Student: A strand tyrosine stands out in this site on a DUF2188 domain-containing protein from Eikenella. Our binder is a nanobody, numbered sequentially rather than by an antibody scheme.

Target: MKTIYLAQAFAFEVKKGKATKKLLNEQPIQYASADQAISRARRMAETKAGAIAIAQQYDEATGEAGDYEVLWQGGTLPQGLVED

Starting nanobody: EVQLVESGGGVVQPGGSLRLSCAASGFAVSRAAVYWYRQAAGIERELIASISRKGKIDYVDSVKGRFTISRDNSENTMYLQMNSLRAEDTGLYYCAALLIGARDGIMGLNYYWGQGTLVTVSS

Modelled complex:
Amino acid sequence: MKTIYLAQAFAFEVKKGKATKKLLNEQPIQYASADQAISRARRMAETKAGAIAIAQQYDEATGEAGDYEVLWQGGTLPQGLVED
Amino acid sequence: EVQLVESGGGVVQPGGSLRLSCAASGFAVSRAAVYWYRQAAGIERELIASISRKGKIDYVDSVKGRFTISRDNSENTMYLQMNSLRAEDTGLYYCAALLIGARDGIMGLNYYWGQGTLVTVSS
């Protein structure tokens, strides 16, 4: 099992110069540590609709993704991603 | 490879019922946020039902009480039971999942989509 740390932002779609309520995924960034991913996600959330930092477990032998852990979240996120 | 395949669409009279299936491979439906969307002609795809990673179920108001989302972890399949169908429910129905995966060689949270299954409600 290998752990991947990433930060990813979400932004409202802009159509004809106006923001819609549709949330788009932005390109994720991988980091060497949980702390780096958290720090980046916090900064993303300052200007984006939302951001998340994730630790994803990955089974290199089978190619199966394991569970992921939410390290930090802020702002508006896709429905169903982080809540009970 | 992540794959989602919908089935169960068809033509039905108003007031009728259909059950849509979404067979998943490459991930476990029990460990992902999973969704049903629909797209009517000329309109953008809209979310209608979801199951969160923790199992919380949500619906948009227009389908509450008529549609039921569920999943069967042993079959790795999710379902949409549609009752009391109306002409406005006509459209292409997609299942989707939000997962970590590679896109253009970069790992991150991505939506994965099926090809869609057509539901037509007409008399």
């Amino acid at each position: 099992m290998k752990t991947i740390y990433l930060a990813q932002a979400f932004a409202f779609e802009v159509k004809k110069g106006k923001a819609t309520k549709k949330l788009l995924n932005e390109q994720p960034i991988q980091y060497a540590s949980a702390d780096q991913a958290i720090s980046r996600a916090r900064r993303m959330a300052e200007t984006k609709a939302g951001a998340i930092a994730i630790a994803q477990q990955y089974d290199e032998a089978t190619g199966e993704a394991g569970d992921y852990e939410v390290l930090w979240q802020g702002g508006t996120l896709p429905q169903g991603l982080v809540e009970d | 490879e992540v794959q989602l395949v919908e089935s169960g669409g068809g033509v039905v009279q108003p007031g009728g019922s259909l059950r849509l299936s979404c067979a998943a491979s490459g991930f476990a439906v029990s460990r992902a946020a999973v969704y049903w969307y629909r797209q009517a002609a000329g309109i953008e795809r809209e979310l209608i039902a979801s199951i969160s990673r923790k199992g919380k179920i949500d619906y948009v108001d227009s389908v509450k009480g008529r549609f039921t989302i569920s999943r069967d972890n042993s079959e790795n399949t999710m379902y949409l039971q549609m009752n009391s169908l109306r002409a406005e429910d006509t459209g292409l129905y997609y299942c989707a999942a939000l997962l970590i995966g590679a896109r253009d060689g970069i790992m991150g949270l991505n939506y994965y989509w099926g090809q869609g299954t057509l539901v037509t409600v007409s008399s």

Tutor: That is target Tyr68, which meets the binder's CDR2 and CDR3 loops. Every structure and binding verdict here is computed, not measured. Each variant is built from, and compared with, the best design so far, the incumbent.

Student: Would changing serine 50 to arginine and aspartate 58 to threonine be expected to raise or lower binding?

Tutor: Lower it, most likely, so the start stays. In CDR2, Ser50 hydrogen-bonds to target Gln79, which Asp58 grazes. Arginine may crowd that spot, but the variant cannot be placed reliably, and either change could be responsible.

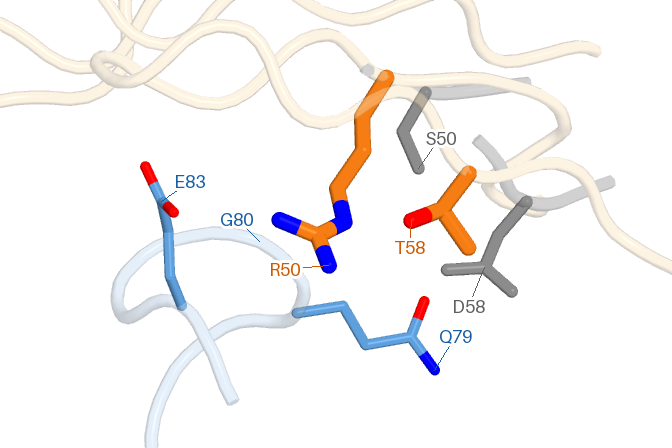
Serine 50 to arginine and aspartate 58 to threonine, old side chains gray and new orange, with target Gln79, Gly80 and Glu83 in blue. Here and below, any dashes link polar atoms that lie close in one sampled model; a bond that most other predictions lack is treated as absent in the text.

Student: Is complex formation favoured or disfavoured by alanine 33 to valine with asparagine 110 to arginine?

Tutor: Favoured, by prediction, making this the incumbent. In CDR1, valine rests on target Gly80 as alanine does, perhaps more snugly. CDR3 position 110 only brushes target Asn25 either way. Elsewhere, binder Asp58 replaces Ser50 in hydrogen-bonding to target Gln79. Neither change earns the credit alone.

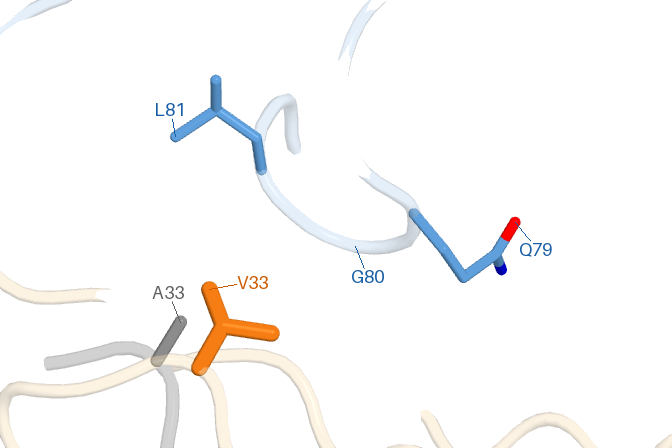
Alanine 33 to valine, with target Gln79, Gly80 and Leu81.

Student: Is the variant with valine 33 to alanine and methionine 107 to alanine expected to be worse at binding?

Tutor: Yes, it is predicted to be far worse, and is dropped. Val33 covers target Gly80, and Met107 in CDR3 lies against target Ile4 and Leu6. Shortening both plausibly sacrifices hydrophobic packing, though no dependable structure shows it.

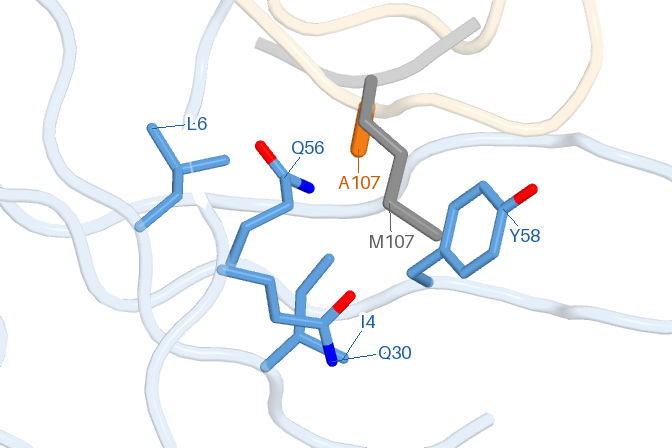
Methionine 107 to alanine, with target Ile4, Leu6 and Tyr58.

Student: What's the likely effect of isoleucine 100 to threonine with tyrosine 111 to threonine?

Tutor: Likely a gain in binding, and both CDR3 changes carry forward. Thr100 keeps isoleucine's packing against target Gln56 and Tyr68, loses that on Ala65, and hydrogen-bonds to the Gly66 backbone. Position 111 trades packing on target Pro78 for a hydrogen bond to Asn25. Small hydroxyl side chains seem to suit these partly polar spots, though their contributions cannot be separated.

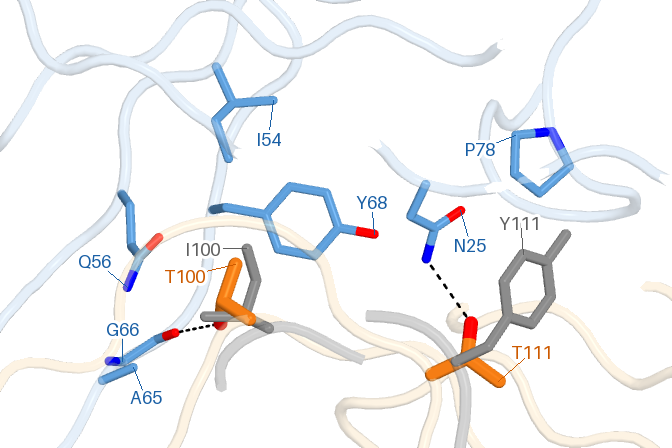
Isoleucine 100 and tyrosine 111 to threonine, with target Asn25, Gln56, Gly66 and Tyr68.

Student: Is the interaction likely to be reinforced by leucine 98 to aspartate with arginine 103 to alanine?

Tutor: No, likely undermined severely, so the incumbent holds. In CDR3, Leu98 sits against target Pro78 and Leu81, and Arg103 against target Glu64. The variant has no trustworthy placement, but burying a charge on that nonpolar pair is a plausible cost.

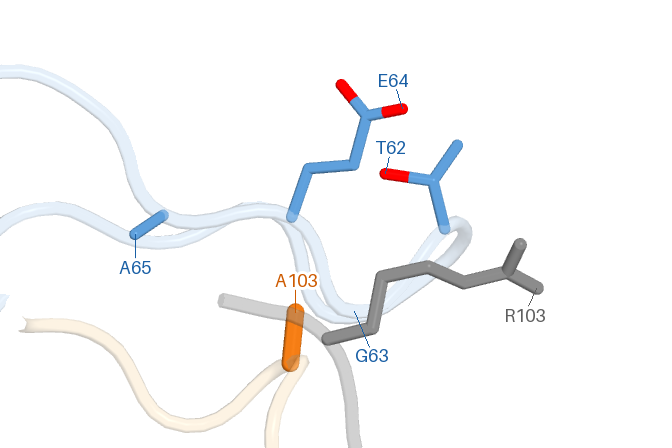
Arginine 103 to alanine, with target Gly63, Glu64 and Ala65.

Student: Would threonine 100 to phenylalanine with glycine 105 to tyrosine be expected to raise or lower binding?

Tutor: Lower it, most likely. Phe100 adds packing on target Leu6 and Ile54 but forfeits the hydrogen bond to Gly66. Tyr105 finds no stable partner where glycine skims target Tyr58 and Gly63. The extra packing may not repay the lost bond or reduced loop freedom.

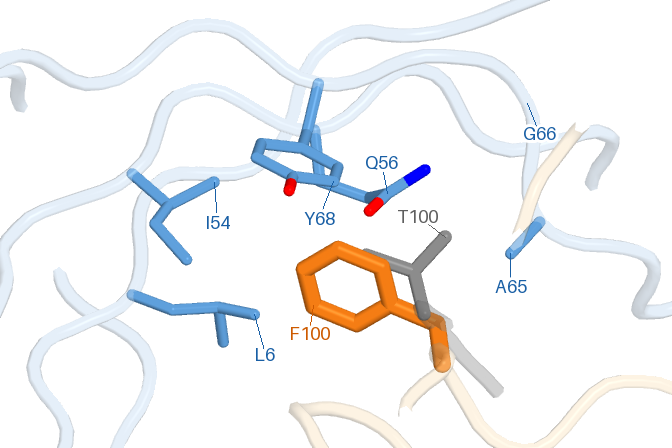
Threonine 100 to phenylalanine, with target Leu6, Ile54, Gly66 and Tyr68.

Student: Is complex formation favoured by leucine 98 to valine with leucine 109 to isoleucine?

Tutor: Disfavoured, in the prediction. The shorter Val98 loses target Pro78 and scarcely reaches Leu81. Also in CDR3, Ile109 keeps target Leu81 but exchanges Tyr68 for Phe10 and Ile52. Branching next to the backbone may fit this patch less well.

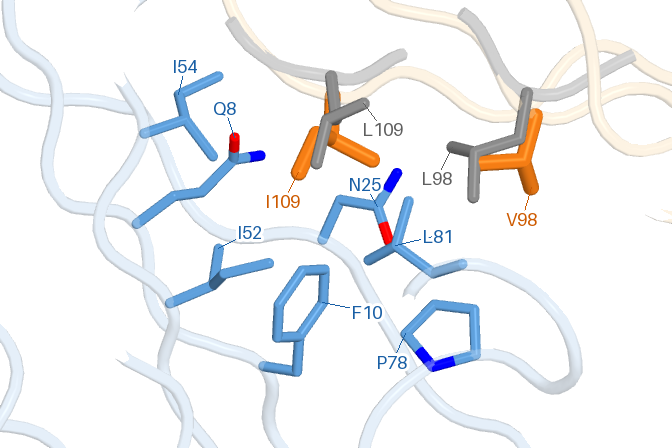
Leucine 109 to isoleucine and leucine 98 to valine, with target Phe10, Ile52, Pro78 and Leu81.

Student: Is leucine 109 to methionine, alone, worse than the incumbent?

Tutor: Yes, predicted binding is worse. Methionine keeps the backbone hydrogen bond to target Gln8 and the packing on Tyr68 and Leu81, even adding Ile54. Ordering its flexible chain may be costly, and framework Glu44 also loses its salt bridge to target Lys15.

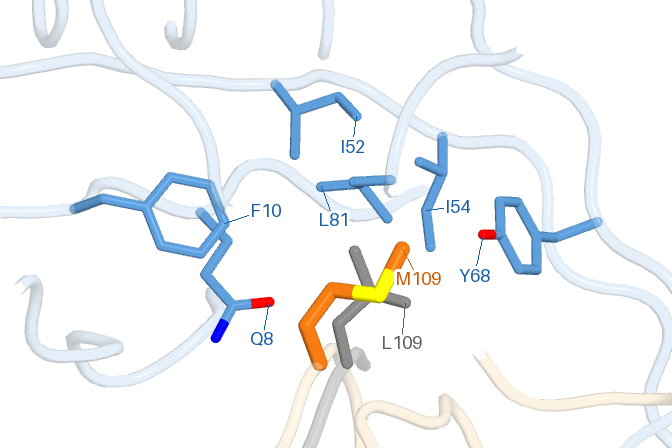
Leucine 109 to methionine, with target Gln8, Ile54, Tyr68 and Leu81.

Student: What's the likely effect of glycine 105 to asparagine?

Tutor: Likely no real change, so glycine stays. It hardly meets the target, and asparagine makes no lasting contact, suggesting this CDR3 position contributes little directly.

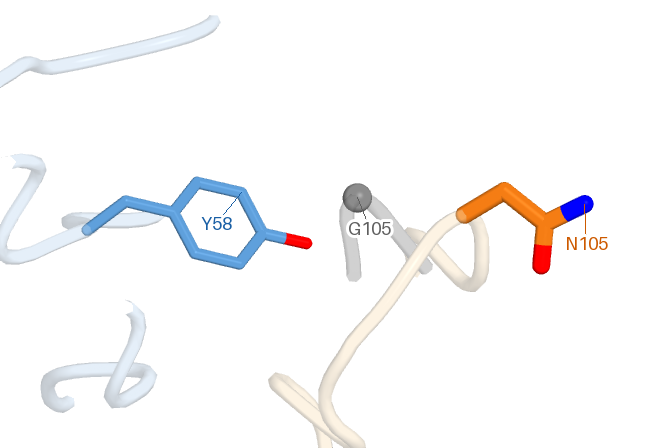
Glycine 105 to asparagine, with target Tyr58.

Student: Is the interaction likely to be reinforced by glycine 108 to phenylalanine with leucine 109 to valine?

Tutor: No, likely undermined badly, with no reliable complex modelled. In the incumbent, the backbones of these residues hydrogen-bond to target Gln56 and Gln8, respectively. A bulky ring beside a shortened side chain could disturb that close approach.

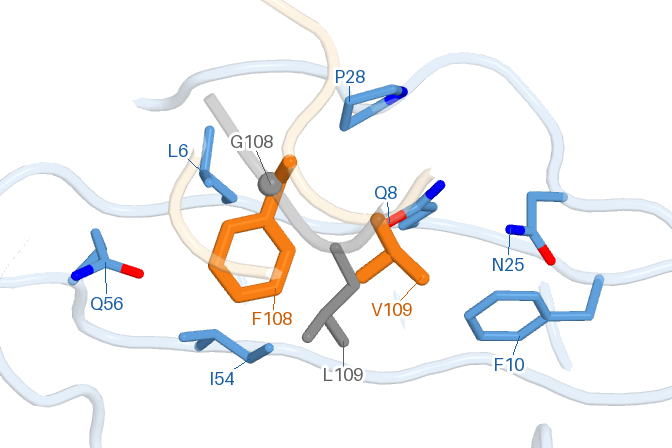
Leucine 109 to valine and glycine 108 to phenylalanine, with target Leu6, Gln8 and Gln56.

Student: Would alanine 102 to serine be expected to raise or lower binding?

Tutor: Neither; it would likely leave binding unchanged, and alanine remains. This CDR3 residue goes from grazing target Gly63 to grazing Glu64 and Ala65, its new hydroxyl finding no hydrogen bond to the target.

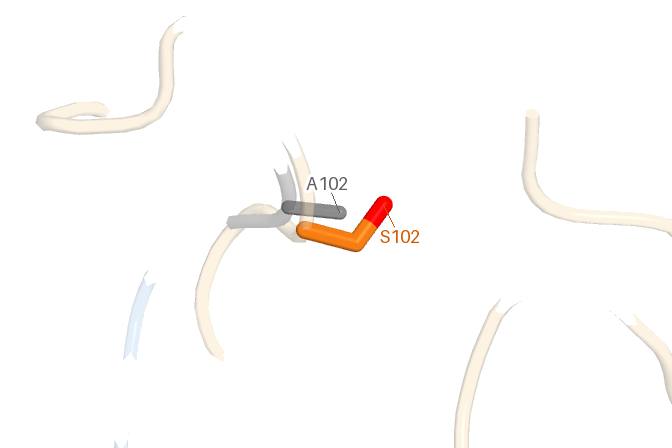
Alanine 102 to serine, with no target residue close enough to draw.

Student: Is complex formation favoured or disfavoured by arginine 53 to serine with aspartate 104 to phenylalanine?

Tutor: Strongly disfavoured, as computed. Arg53 in CDR2 lies against target Tyr68 and hydrogen-bonds to both its side chain and backbone, while its own backbone bonds to target Glu83. Serine retains only a faint touch on Glu83. CDR3 position 104 has no steady contact either way, so losing arginine is the likelier cause.

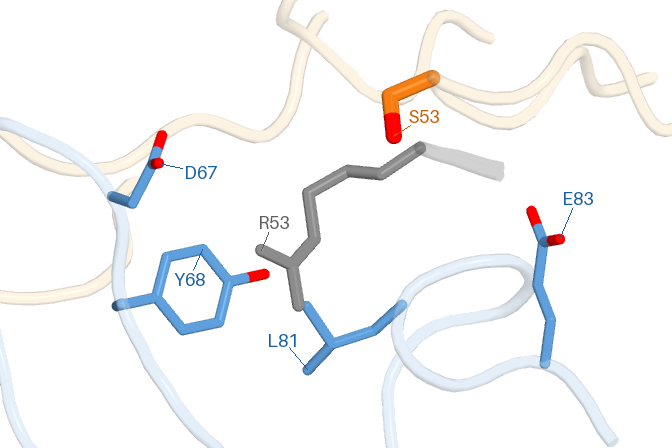
Arginine 53 to serine, with target Asp67, Tyr68 and Glu83.

Student: Is the variant with leucine 98 to tyrosine and leucine 109 to phenylalanine expected to be worse at binding?

Tutor: No, it is predicted to be about equivalent, and the leucines stay. Both rings preserve the leucines' contacts. Tyr98 adds a hydrogen bond to target Asn25, and Phe109 reaches target Ile52 and Ile54. The patch apparently accommodates this aromatic pair without rewarding it.

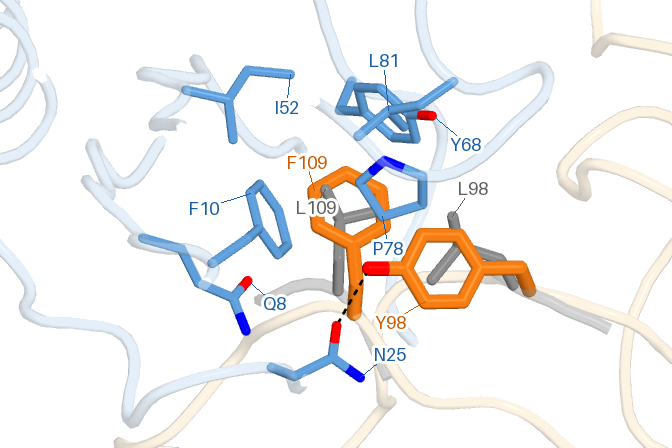
Leucine 109 to phenylalanine and leucine 98 to tyrosine, with target Asn25, Ile52, Pro78 and Leu81.

Student: What's the likely effect of tyrosine 35 to arginine with leucine 109 to tyrosine?

Tutor: Likely a large loss in binding. Tyr35 in CDR1 leans on target Gln79 and hydrogen-bonds to its backbone, while Leu109 nestles against target Tyr68 and Leu81. Arginine may disrupt the first site, or tyrosine bury a hydroxyl at the second. Without a credible pose, both remain possible.

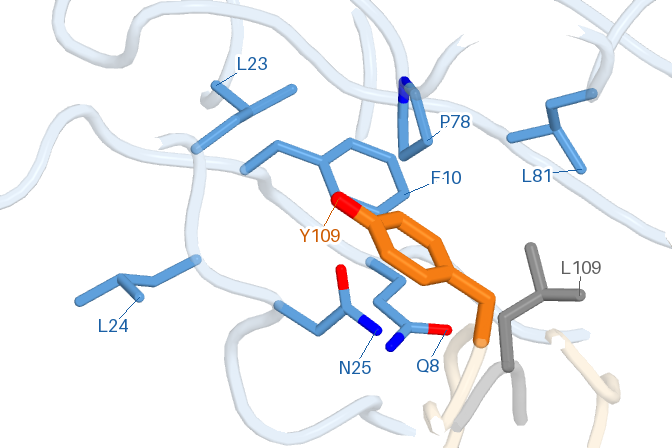
Leucine 109 to tyrosine, laid onto the earlier design's pose, with target Gln8, Phe10, Asn25 and Leu81.

Student: Is the interaction likely to be reinforced by serine 52 to arginine?

Tutor: No, likely undermined. This CDR2 position keeps its packing on target Gly80 and swaps a hydrogen bond to Glu83 for one to the Val82 backbone, plus a salt bridge with Asp84. Binder Asp58 loses its bond to target Gln79, but the contacts do not clearly explain the decline.

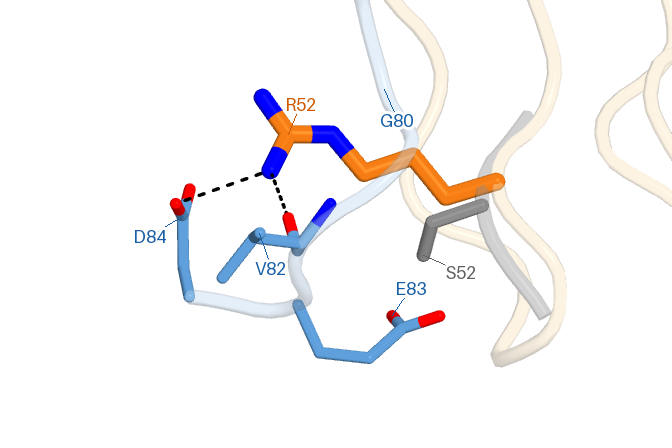
Serine 52 to arginine, with target Gly80, Val82, Glu83 and Asp84.

Student: Would glycine 101 to alanine be expected to raise or lower binding?

Tutor: Raise it greatly, most likely, giving a new incumbent. Glycine skims target Gln56 and Ala65, and alanine has no steady contact, so its own contacts cannot explain this. Its methyl may restrict CDR3 to a suitable shape. Consistent with that, binder Met107 now reaches target Ala65, and binder Arg110 rests on target Pro28.

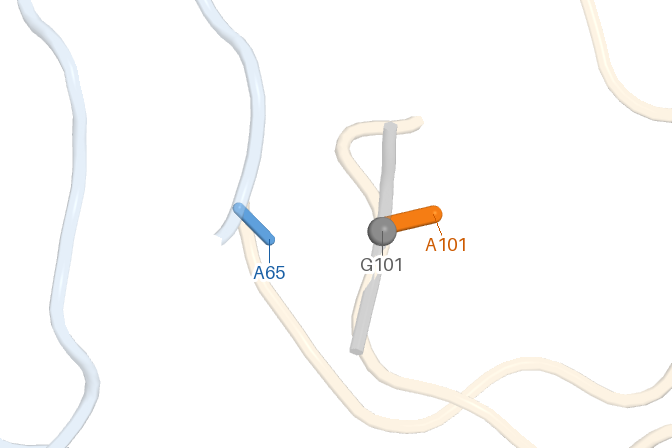
Glycine 101 to alanine, with target Ala65.

Student: Which design is best overall?

Tutor: That one, predicted to bind far better than the start. It carries Val33, Thr100, Ala101, Arg110 and Thr111.

Final nanobody: EVQLVESGGGVVQPGGSLRLSCAASGFAVSRAVVYWYRQAAGIERELIASISRKGKIDYVDSVKGRFTISRDNSENTMYLQMNSLRAEDTGLYYCAALLTAARDGIMGLRTYWGQGTLVTVSS

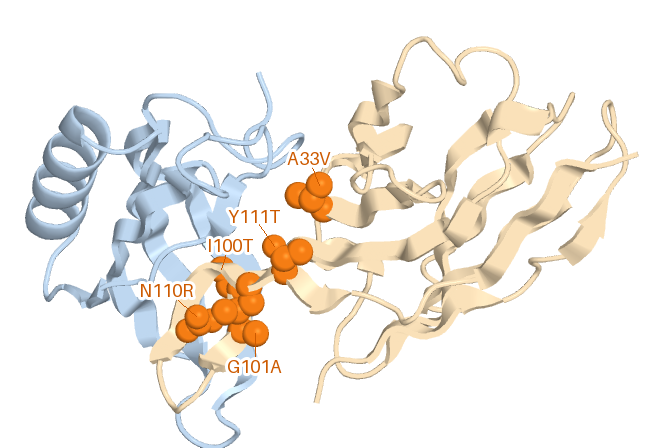
The final complex, target pale blue and binder pale orange, with side chains that differ from the start as orange spheres.

Student: What does this target want from a binder?

Tutor: The predictions favour a long, hydrogen-bonding Arg53 against target Asp67 and Tyr68. Along the target loop from Gln79 to Glu83, they favour binder Tyr35 and Asp58, with compact residues at 33, 50 and 52.

In CDR3, they favour hydrophobic side chains at 98, 107 and 109, covering target Pro78, Leu81, Ile4 and Tyr68. Leucine serves at 98 and 109, with tyrosine and phenylalanine tolerated as a pair. Threonines at 100 and 111 together suit target Gln56 and Asn25, and binder Ala101 gives the clearest single predicted gain.

They argue against arginine at binder position 52 and methionine at 109. Less certainly, because those changes come paired, they discourage charge at 35, 50 or 98, bulk at 100 or 108, and shortening 53 or 107. Extra contacts alone do not ensure better predicted binding.